Researcher: Which surface does this nanobody cover on its target, the stage 0 sporulation protein A homolog from Eubacterium?

The target sequence is: MLTIGICDDQVEIIDDLVERLENWAAIQGIPLQVRTYTRGLDLLEDYQGIDLLFLDMKMPGGDGGPIAREIKREDPLLPIVFITAFTQYMRMALDIHAFGFLDKPIAQKAIDDMMSDFLHYQGAQGGEALPFKTKDGLRMIYPKDILYFERQHRAIYLVMSAERFWINIPTLSAVMDQMADHGFYQIHRSYIISLKHIVRIQRETVLLENGTSLPLAKGRAAEFRQVYMGQMEKGW

The starting nanobody is: QVQLQESGGGLVQPGGSLRLSCAASGTIFRFNIMGWYRQAPGKERELVASIIGSGLTFYAESVEGRFTISRDNVKNTLYLQMNSLKPEDTAMYYCRDHFYDSWGQGTQVTVSS

Here is the predicted structure of the unmutated complex.
């Protein structure tokens, strides 16, 4: 599921961009969800979980530059594409490290090319897909799509937002050896979680984006919090 | 990751011209901002010119009308055409990819009086 945000005070621009993105996604066979905002303040309250943000530089009630800067402070690697003519905003845009810029009116070819560049970027951020032996054969799975690994009895399960299945790996220690460089941490003797999908860390539990709450072992909690905060500061 | 390599610097007389090139290895995105910066001895690094993949350009006042920035997205190369060079243009010139915040090693431009 690719989640794209669009923030522009002109509904006509939003509708046009949604149509072009839907055309692109249909051709690529990619599941697409689009979140739309006509006000920057609404975006600031709701931008978590967006993979790519299209943002108008000039809006009533708040220019896009300050909004992007606030978002990039919290998520420095979130790809932001500015849409608007903007020579007067160039110096501000330089400080934000924008992924790209598009002129209005936005052509379908420009969207196709921008999304191709984004997919290359997203692939680099997620790394290569990793092979897992399953009951249905070999599956290639991107680390970014994994929520957690669970040991149940003598079996290890890989859990994604829509699927849970057995994998042919004998121990969670062996899973950690494979996944350590991909932003995973063992929070409990039975659980290894993705640091990228955490909603809330509590005293004895961790809440994930799919609503799952997993136990956090007392002896691991202090190190886990330091690891998590370190990753947040570096970006994902 | 992107690595940037500048070339084309050198010694030139006042009024002369040079063309700087910045070759990228790795992925350059067609729609990002790229730019040329310069740093003279004892001075702060300053923006000279910038370009986005749409072809919009920006120039420092001190070089407008004399310098032209361009990029070739097929060759992943950024250019700076410098005409009517003056002694005050003497500096180390750096290429920057703004999205990755990556810099080249620089190429020296010297305009002898």
């Amino acid at each position: 599921m690719l989640t794209i945000g669009i923030c522009d005070d002109q509904v006509e621009i939003i509708d046009d961009l949604v149509e072009r993105l839907e055309n692109w996604a249909a051709i690529q066979g990619i599941p697409l969800q689009v979140r739309t905002y006509t006000r920057g303040l609404d975006l600031l309250e709701d931008y978590q979980g967006i993979d790519l943000l299209f943002l108008d530089m000039k809006m009533p009630g708040g220019d896009g530059g300050p909004i992007a800067r606030e978002i990039k402070r919290e998520d420095p690697l979130l790809p932001i594409v500015f849409i608007t003519a903007f020579t007067q905003y160039m110096r501000m845009a330089l400080d934000i490290h924008a992924f790209g810029f598009l002129d209005k009116p936005i052509a379908q070819k420009a969207i196709d090319d921008m999304m191709s560049d984004f997919l290359h970027y997203q692939g680099a951020q997620g790394g290569e897909a990793l092979p897992f032996k399953t009951k249905d054969g070999l599956r290639m799975i991107y680390p970014k799509d994994i929520l957690y690994f669970e040991r149940q009895h003598r079996a290890i399960y890989l859990v994604m937002s829509a699927e849970r299945f057995w994998i042919n790996i004998p121990t969670l220690s062996a899973v950690m050896d494979q996944m350590a460089d991909h932003g995973f941490y063992q929070i409990h003797r039975s659980y290894i979680i993705s640091l990228k999908h955490i909603v809330r860390i509590q005293r004895e539990t961790v809440l994930l984006e799919n609503g799952t709450s997993l136990p956090l072992a007392k002896g691991r909690a202090a190190e886990f919090r330091q690891v998590y905060m370190g990753q947040m500061e570096k970006g994902w | 990751q992107v690595q940037l390599q500048e070339s084309g610097g050198g010694l030139v007389q006042p009024g002369g011209s040079l063309r700087l090139s910045c070759a990228a290895s790795g992925t350059i995105f067609r729609f990002n901002i790229m730019g040329w910066y310069r740093q003279a001895p004892g001075k702060e690094r300053e923006l000279v010119a910038s370009i986005i993949g749409s072809g919009l350009t920006f120039y420092a006042e001190s070089v407008e009308g004399r310098f032209t920035i361009s990029r070739d997205n097929v060759k992943n190369t950024l250019y700076l055409q410098m005409n009517s060079l003056k002694p005050e243009d003497t500096a180390m010139y750096y290429c920057r990819d703004h999205f990755y915040d990556s810099w080249g090693q620089g190429t020296q431009v010297t305009v002898s009086s």

Modeller: It covers a largely hydrophobic patch, with the target's strand from Gly100 to Leu102 in the middle, a helix bearing Met90 and Leu94 on one side, and a helix bearing Asp113, Asp117 and Tyr121 on the other. Numbering runs sequentially along each chain, with no antibody scheme. All structures and outcomes here are computed, not measured.

Researcher: Each step edits the parent, the best nanobody so far. Does F31I+S54T reduce binding?

Modeller: Yes, predicted binding drops sharply. In the parent, CDR1's Phe31 nestles against the target's Gly100, Leu102, Asp113 and Met114 and forms a backbone hydrogen bond with its Phe101, while CDR2's Ser54 grazes target Asp103. The variant cannot be placed reliably. Branched isoleucine may fill the ring's space poorly, though the two edits cannot be separated.

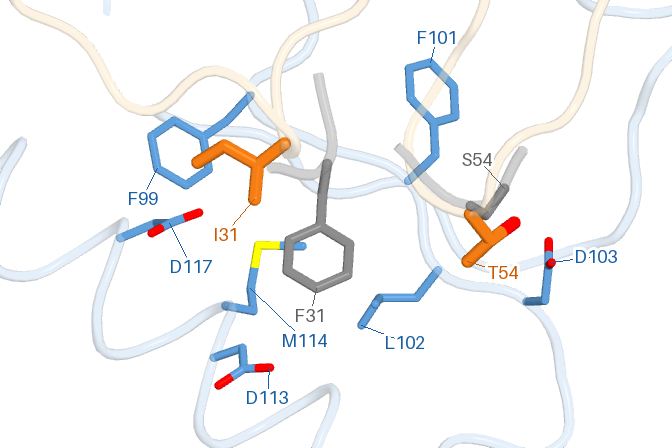
F31I+S54T is overlaid on the parent's pose near target Phe101, Asp103 and Met114, with old side chains gray, new ones orange and target residues blue. Throughout, dashed lines are the polar contacts of just the one model drawn; the text goes by what most predictions agree on, which may be fewer bonds.

Researcher: If F29L+F58Y+H98F were made, would binding suffer?

Modeller: No, it is predicted to improve, and this becomes the parent. Binder Leu29 keeps contact with target Phe99 but gives up Asp117 and Tyr121, and binder Thr27 now meets that tyrosine. Binder Tyr58 only brushes target Met90 and Arg91, where phenylalanine sat snugly. CDR3's Phe98, like histidine, touches target Leu94 and hydrogen-bonds through its backbone to target His97. A less polar ring may suit that leucine, but no edit can take sole credit.

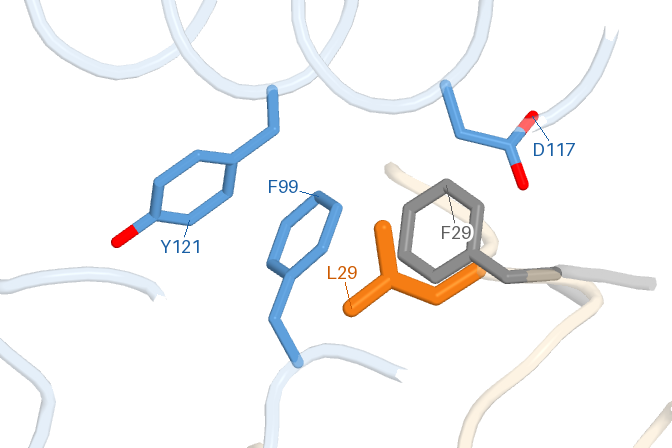
F29L is shown with target Phe99, Asp117 and Tyr121.

Researcher: True or false: L29E+F31G binds less tightly than the new parent.

Modeller: True, far less tightly in the prediction, with no dependable bound arrangement. Glycine removes the binder's ring from target Leu102 and Met114, while glutamate puts a charge where leucine meets target Phe99. Both plausibly cost hydrophobic contact.

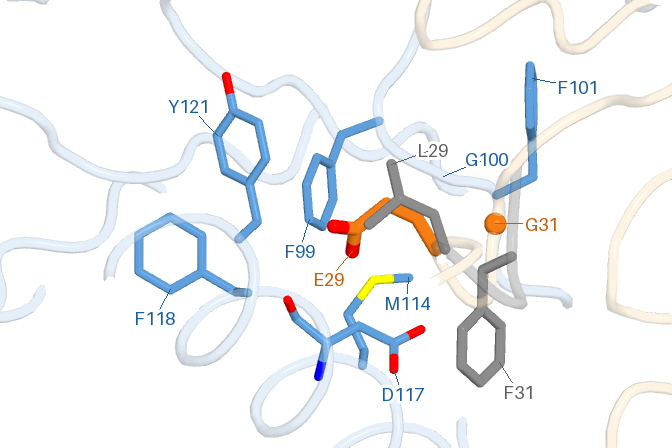
L29E+F31G is overlaid on the parent's pose near target Phe99, Met114 and Asp117.

Researcher: Does G26R+S50H reduce binding?

Modeller: Yes, modelled binding falls steeply, and the placement becomes uncertain. The parent's Gly26 only skims target His120, and its Ser50 skims target Met90. Such faint contacts explain little, though larger side chains might crowd the interface or distort the loops.

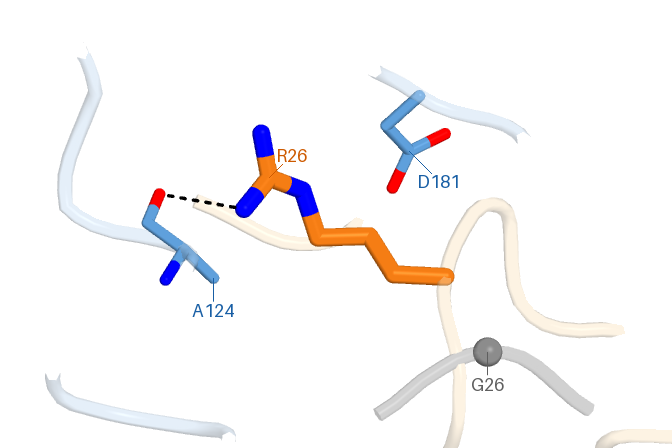
G26R is shown with target Ala124 and Asp181.

Researcher: Would binding suffer with L29D+R30E?

Modeller: Yes, it is expected to suffer badly, and no convincing complex emerges. The parent's Arg30 forms salt bridges with target Asp113 and Asp117, and its Leu29 rests on target Phe99. Two new carboxylates probably turn attraction to that acidic helix into repulsion.

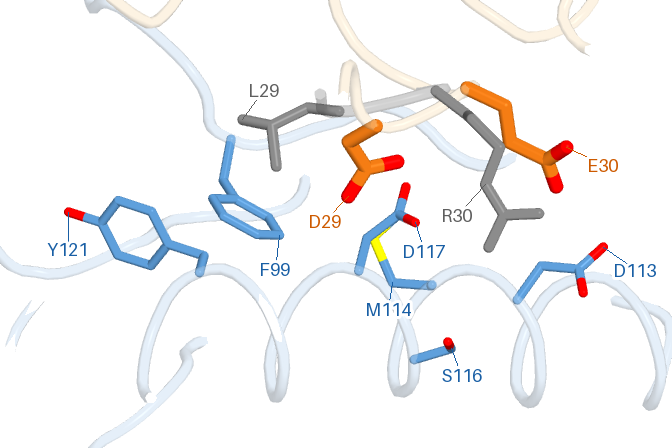
L29D+R30E is overlaid on the parent's pose near target Phe99, Asp113 and Asp117.

Researcher: True or false: I33Y+S54F+D101A binds less tightly than the parent.

Modeller: True, by a wide predicted margin. The parent's Ile33 fits against target Ala93, Leu94 and Phe101, its Ser54 hydrogen-bonds to target Asp103, and its Asp101 touches target His97. The variant has no reliable placement, but tyrosine may be too bulky, and phenylalanine lacks serine's hydroxyl.

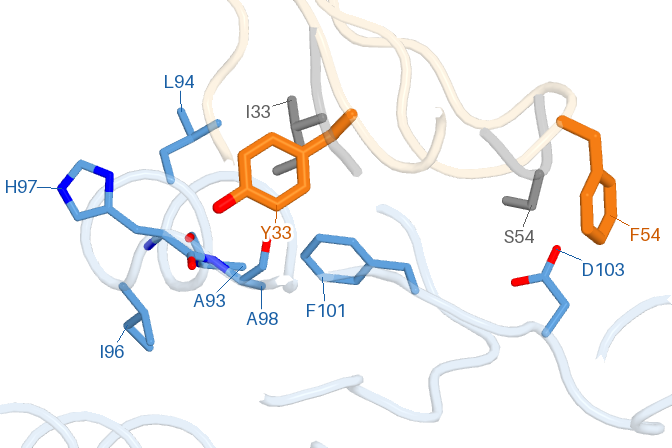
I33Y+S54F is overlaid on the parent's pose near target Ala93, Leu94, Phe101 and Asp103.

Researcher: Does I51L+I52V+D101E reduce binding?

Modeller: Yes, it reduces predicted binding. Binder position 51 makes no lasting contact either way, Val52 retains isoleucine's contacts with target Met90 and Phe101, and binder Glu101 adds a hydrogen bond to target His97. The contacts do not explain the loss, although valine might fill the space less fully.

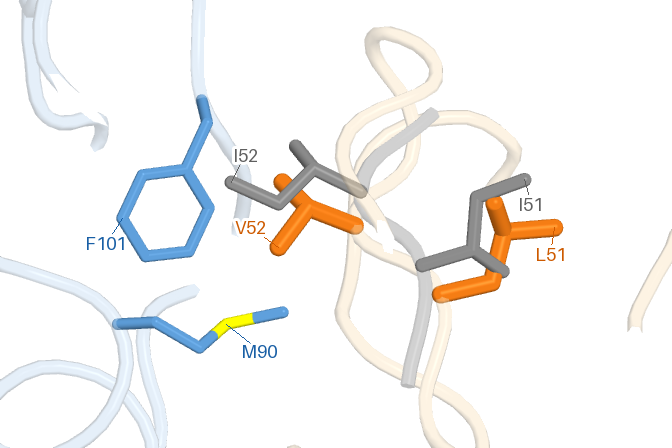
I51L+I52V is shown with target Met90 and Phe101.

Researcher: If F31L+I33V+S54R were made, would binding suffer?

Modeller: Yes, the computed loss is large, with no trustworthy binding geometry. Two binder side chains that sit against the target's central strand shrink, and arginine replaces the serine bonded to target Asp103. Staying hydrophobic may not be enough at positions 31 and 33, though the arginine could also be responsible.

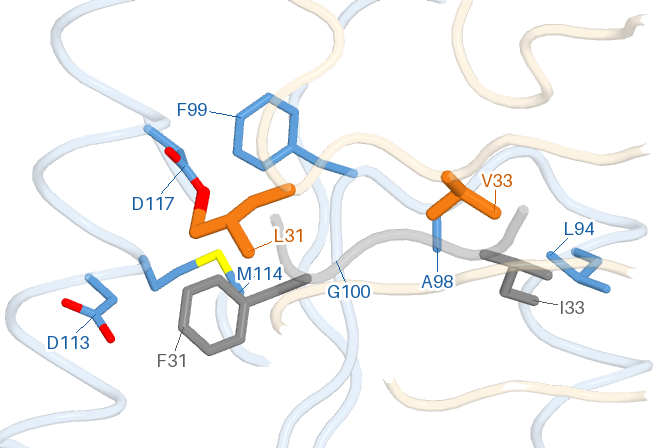
F31L+I33V is shown with target Leu94, Gly100 and Met114.

Researcher: True or false: L29Y+I52P+F98E binds less tightly than the parent.

Modeller: True, it is modelled as much weaker and finds no clear placement. In the parent, these positions touch target Phe99, the Met90 and Phe101 pair, and Leu94, respectively. Proline may distort CDR2, and glutamate seems a poor partner for leucine. The tyrosine's share is unclear.

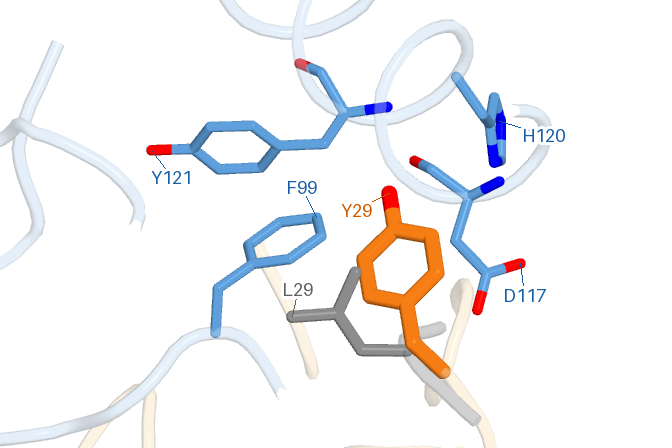
L29Y is overlaid on the parent's pose near target Phe99, Asp117 and Tyr121.

Researcher: Does I28V+Y58M reduce binding?

Modeller: No, it increases predicted binding, and both edits carry forward. Binder Met58 settles against target Met90 and Arg91, which tyrosine only grazed, perhaps because a flexible chain follows that surface better. Binder position 28 loses a faint touch on target Asp117. Elsewhere, binder Phe31 gains target Gly100 and binder Leu56 leaves target Thr87, so the benefit need not come from methionine alone.

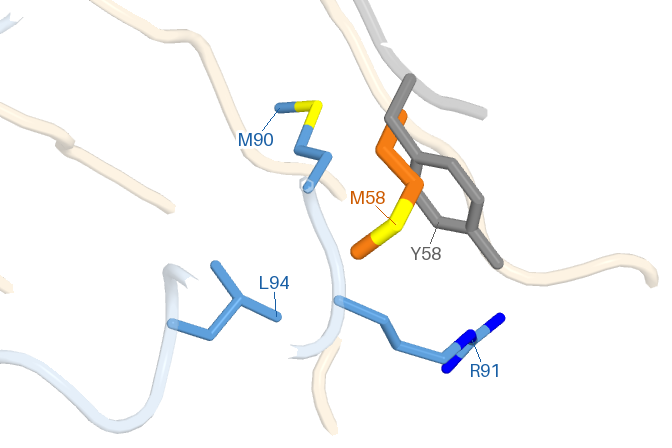
Y58M is shown with target Met90, Arg91 and Leu94.

Researcher: Would this parent's binding suffer with L29M+L56Y?

Modeller: Yes, heavily, according to the prediction. Binder Met29 keeps target Phe99 and adds Asp117 and Tyr121. Binder Tyr56 trades target Met90 for Thr87 and a hydrogen bond to Asp103, while binder Phe31 loses target Gly100. The lost packing may matter more than the new contacts.

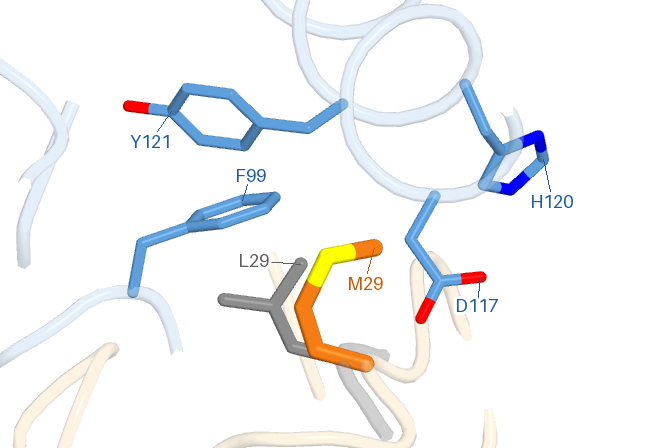
L29M is shown with target Phe99, Asp117 and Tyr121.

Researcher: True or false: L29K+F99Y binds less tightly than the parent.

Modeller: True, predicted binding is far weaker, with no credible docking. The binder's own Phe99 lies against the target's Ala98, Phe99 and Tyr121, and binder Leu29 shares that target phenylalanine. A charge and a hydroxyl may be costly to bury in this cluster.

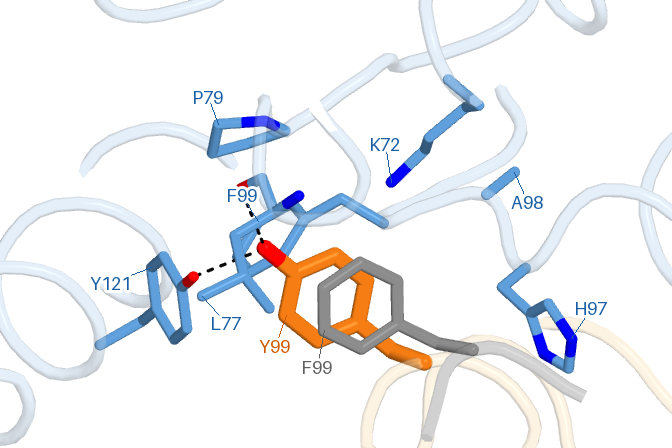
F99Y is shown with target Ala98, Phe99 and Tyr121.

Researcher: Does I52M+L56I reduce binding?

Modeller: Yes, it greatly reduces computed binding. Binder Met52 still reaches target Met90 and Phe101, but binder Ile56 leaves Met90 and merely skims target Thr87 and Asp103. Binder Leu29 gains target Asp117, while binder Phe31 loses target Gly100. Both edits preserve hydrophobicity, which suggests that shape matters here.

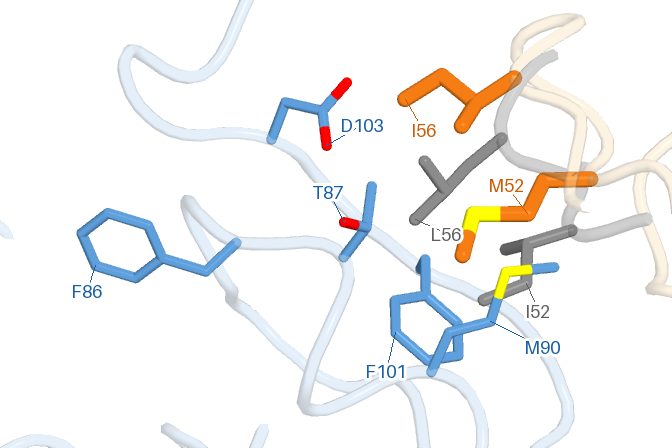
I52M+L56I is shown with target Thr87, Met90, Phe101 and Asp103.

Researcher: If N32I+L56T+F99I were made, would binding suffer?

Modeller: Yes, a severe loss is predicted, leaving the bound arrangement uncertain. The parent's Asn32 lightly touches target residues 98 to 100, its Leu56 covers target Met90, and its Phe99 joins the target's aromatic cluster. Removing that ring and making position 56 smaller and polar could weaken two patches at once.

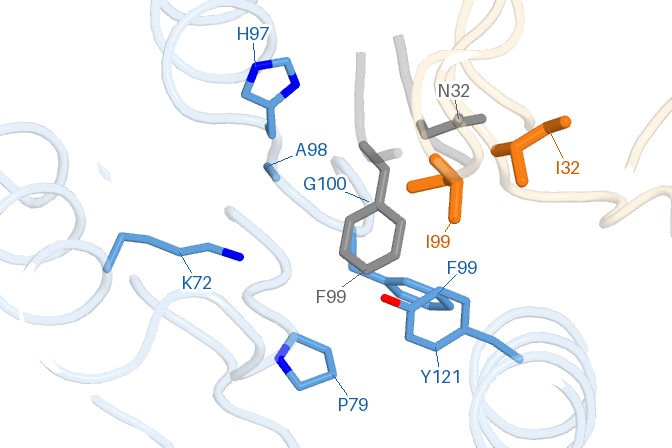
N32I+F99I is shown with target Ala98, Phe99, Gly100 and Tyr121.

Researcher: True or false: R30K+F98H binds less tightly than the parent.

Modeller: True, it is predicted to bind less tightly. Binder Lys30 keeps only the backbone hydrogen bond to target Asp117, losing arginine's salt bridge there and its contacts with Asp113. Binder Leu29 and Phe31 pick up target Asp117, but Phe31 loses target Gly100 and the backbone bond to Phe101, and binder Thr27 loses target Tyr121. Binder His98 preserves phenylalanine's contacts, so a shifted CDR1 is a plausible cause, though it is not isolated.

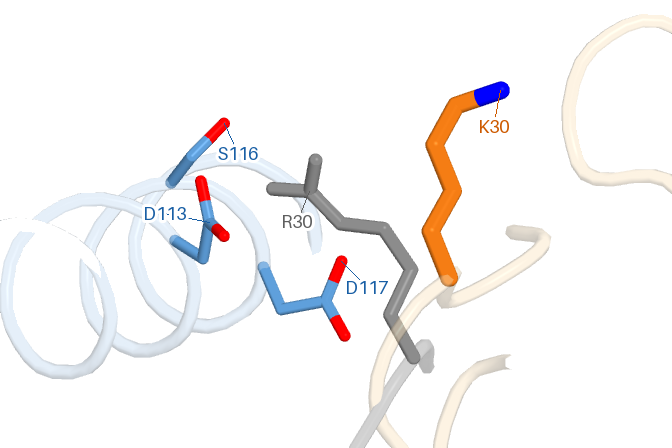
R30K is shown with target Asp113, Ser116 and Asp117.

Researcher: Does L29G+M58L reduce binding?

Modeller: Yes, expected binding falls a long way, with no reliable placement. Glycine removes the binder side chain resting on target Phe99 and may loosen CDR1. Leucine may also follow target Met90 and Arg91 less well than methionine.

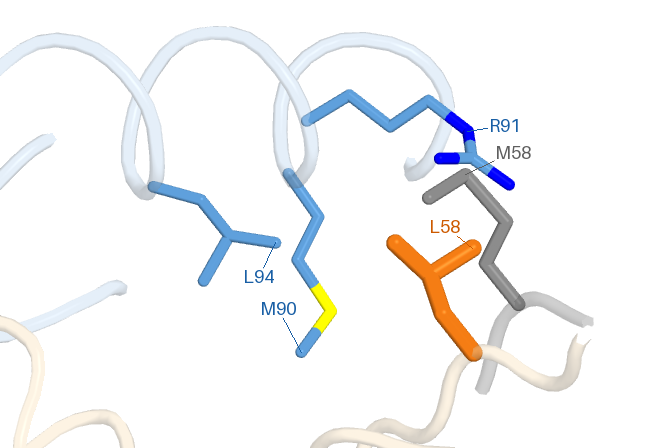
M58L is shown with target Met90, Arg91 and Leu94.

Researcher: Would binding suffer with T27S+I33E+F98I?

Modeller: Yes, modelled binding suffers greatly, and the complex is poorly defined. The parent's Thr27 touches target His120, Tyr121 and Ala124, while its Ile33 and Phe98 share target Leu94. Burying glutamate there is a likely penalty, though the other two edits also trim contacting side chains.

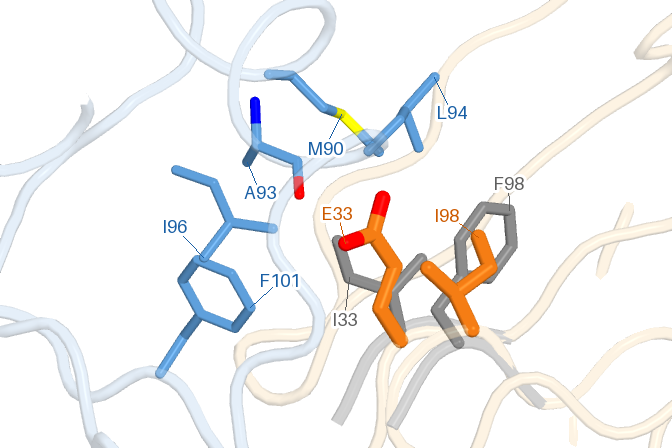
I33E+F98I is overlaid on the parent's pose near target Ala93, Leu94 and Phe101.

Researcher: Which design is best overall?

Modeller: The one carrying I28V+F29L+F58M+H98F relative to the start. Its predicted binding is far better than the starting nanobody's, with moderate confidence in the interface.

Its sequence is: QVQLQESGGGLVQPGGSLRLSCAASGTVLRFNIMGWYRQAPGKERELVASIIGSGLTMYAESVEGRFTISRDNVKNTLYLQMNSLKPEDTAMYYCRDFFYDSWGQGTQVTVSS

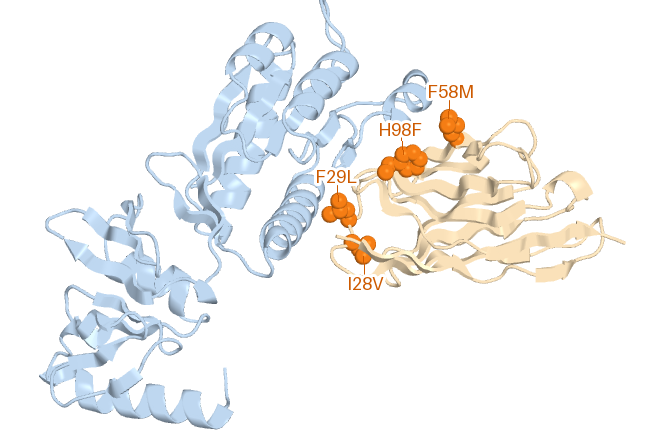
The whole final complex shows the target in pale blue and the binder in pale orange, with side chains that differ from the start as orange spheres.

Researcher: What does this target want from a binder?

Modeller: The predictions favor closely fitted hydrophobic side chains, with an arginine facing the acidic helix. In CDR1, that means Arg30 against target Asp113 and Asp117, Phe31 against target Leu102 and Met114 with its backbone bonded to the strand, and Ile33 against target Ala93, Leu94 and Phe101. The binder's Ile52, Leu56 and flexible Met58 surround target Met90, and its Phe98 covers target Leu94. Its Thr27, Leu29 and Phe99 cover the patch formed by target Phe99 and Tyr121.

Because the edits come in groups, rules for single positions remain inferences. The predictions disfavor charges on the hydrophobic patches, acids facing the target's aspartates, and shrinking the central side chains. Even conservative swaps warrant caution, and an added hydrogen bond is no assurance of better predicted binding.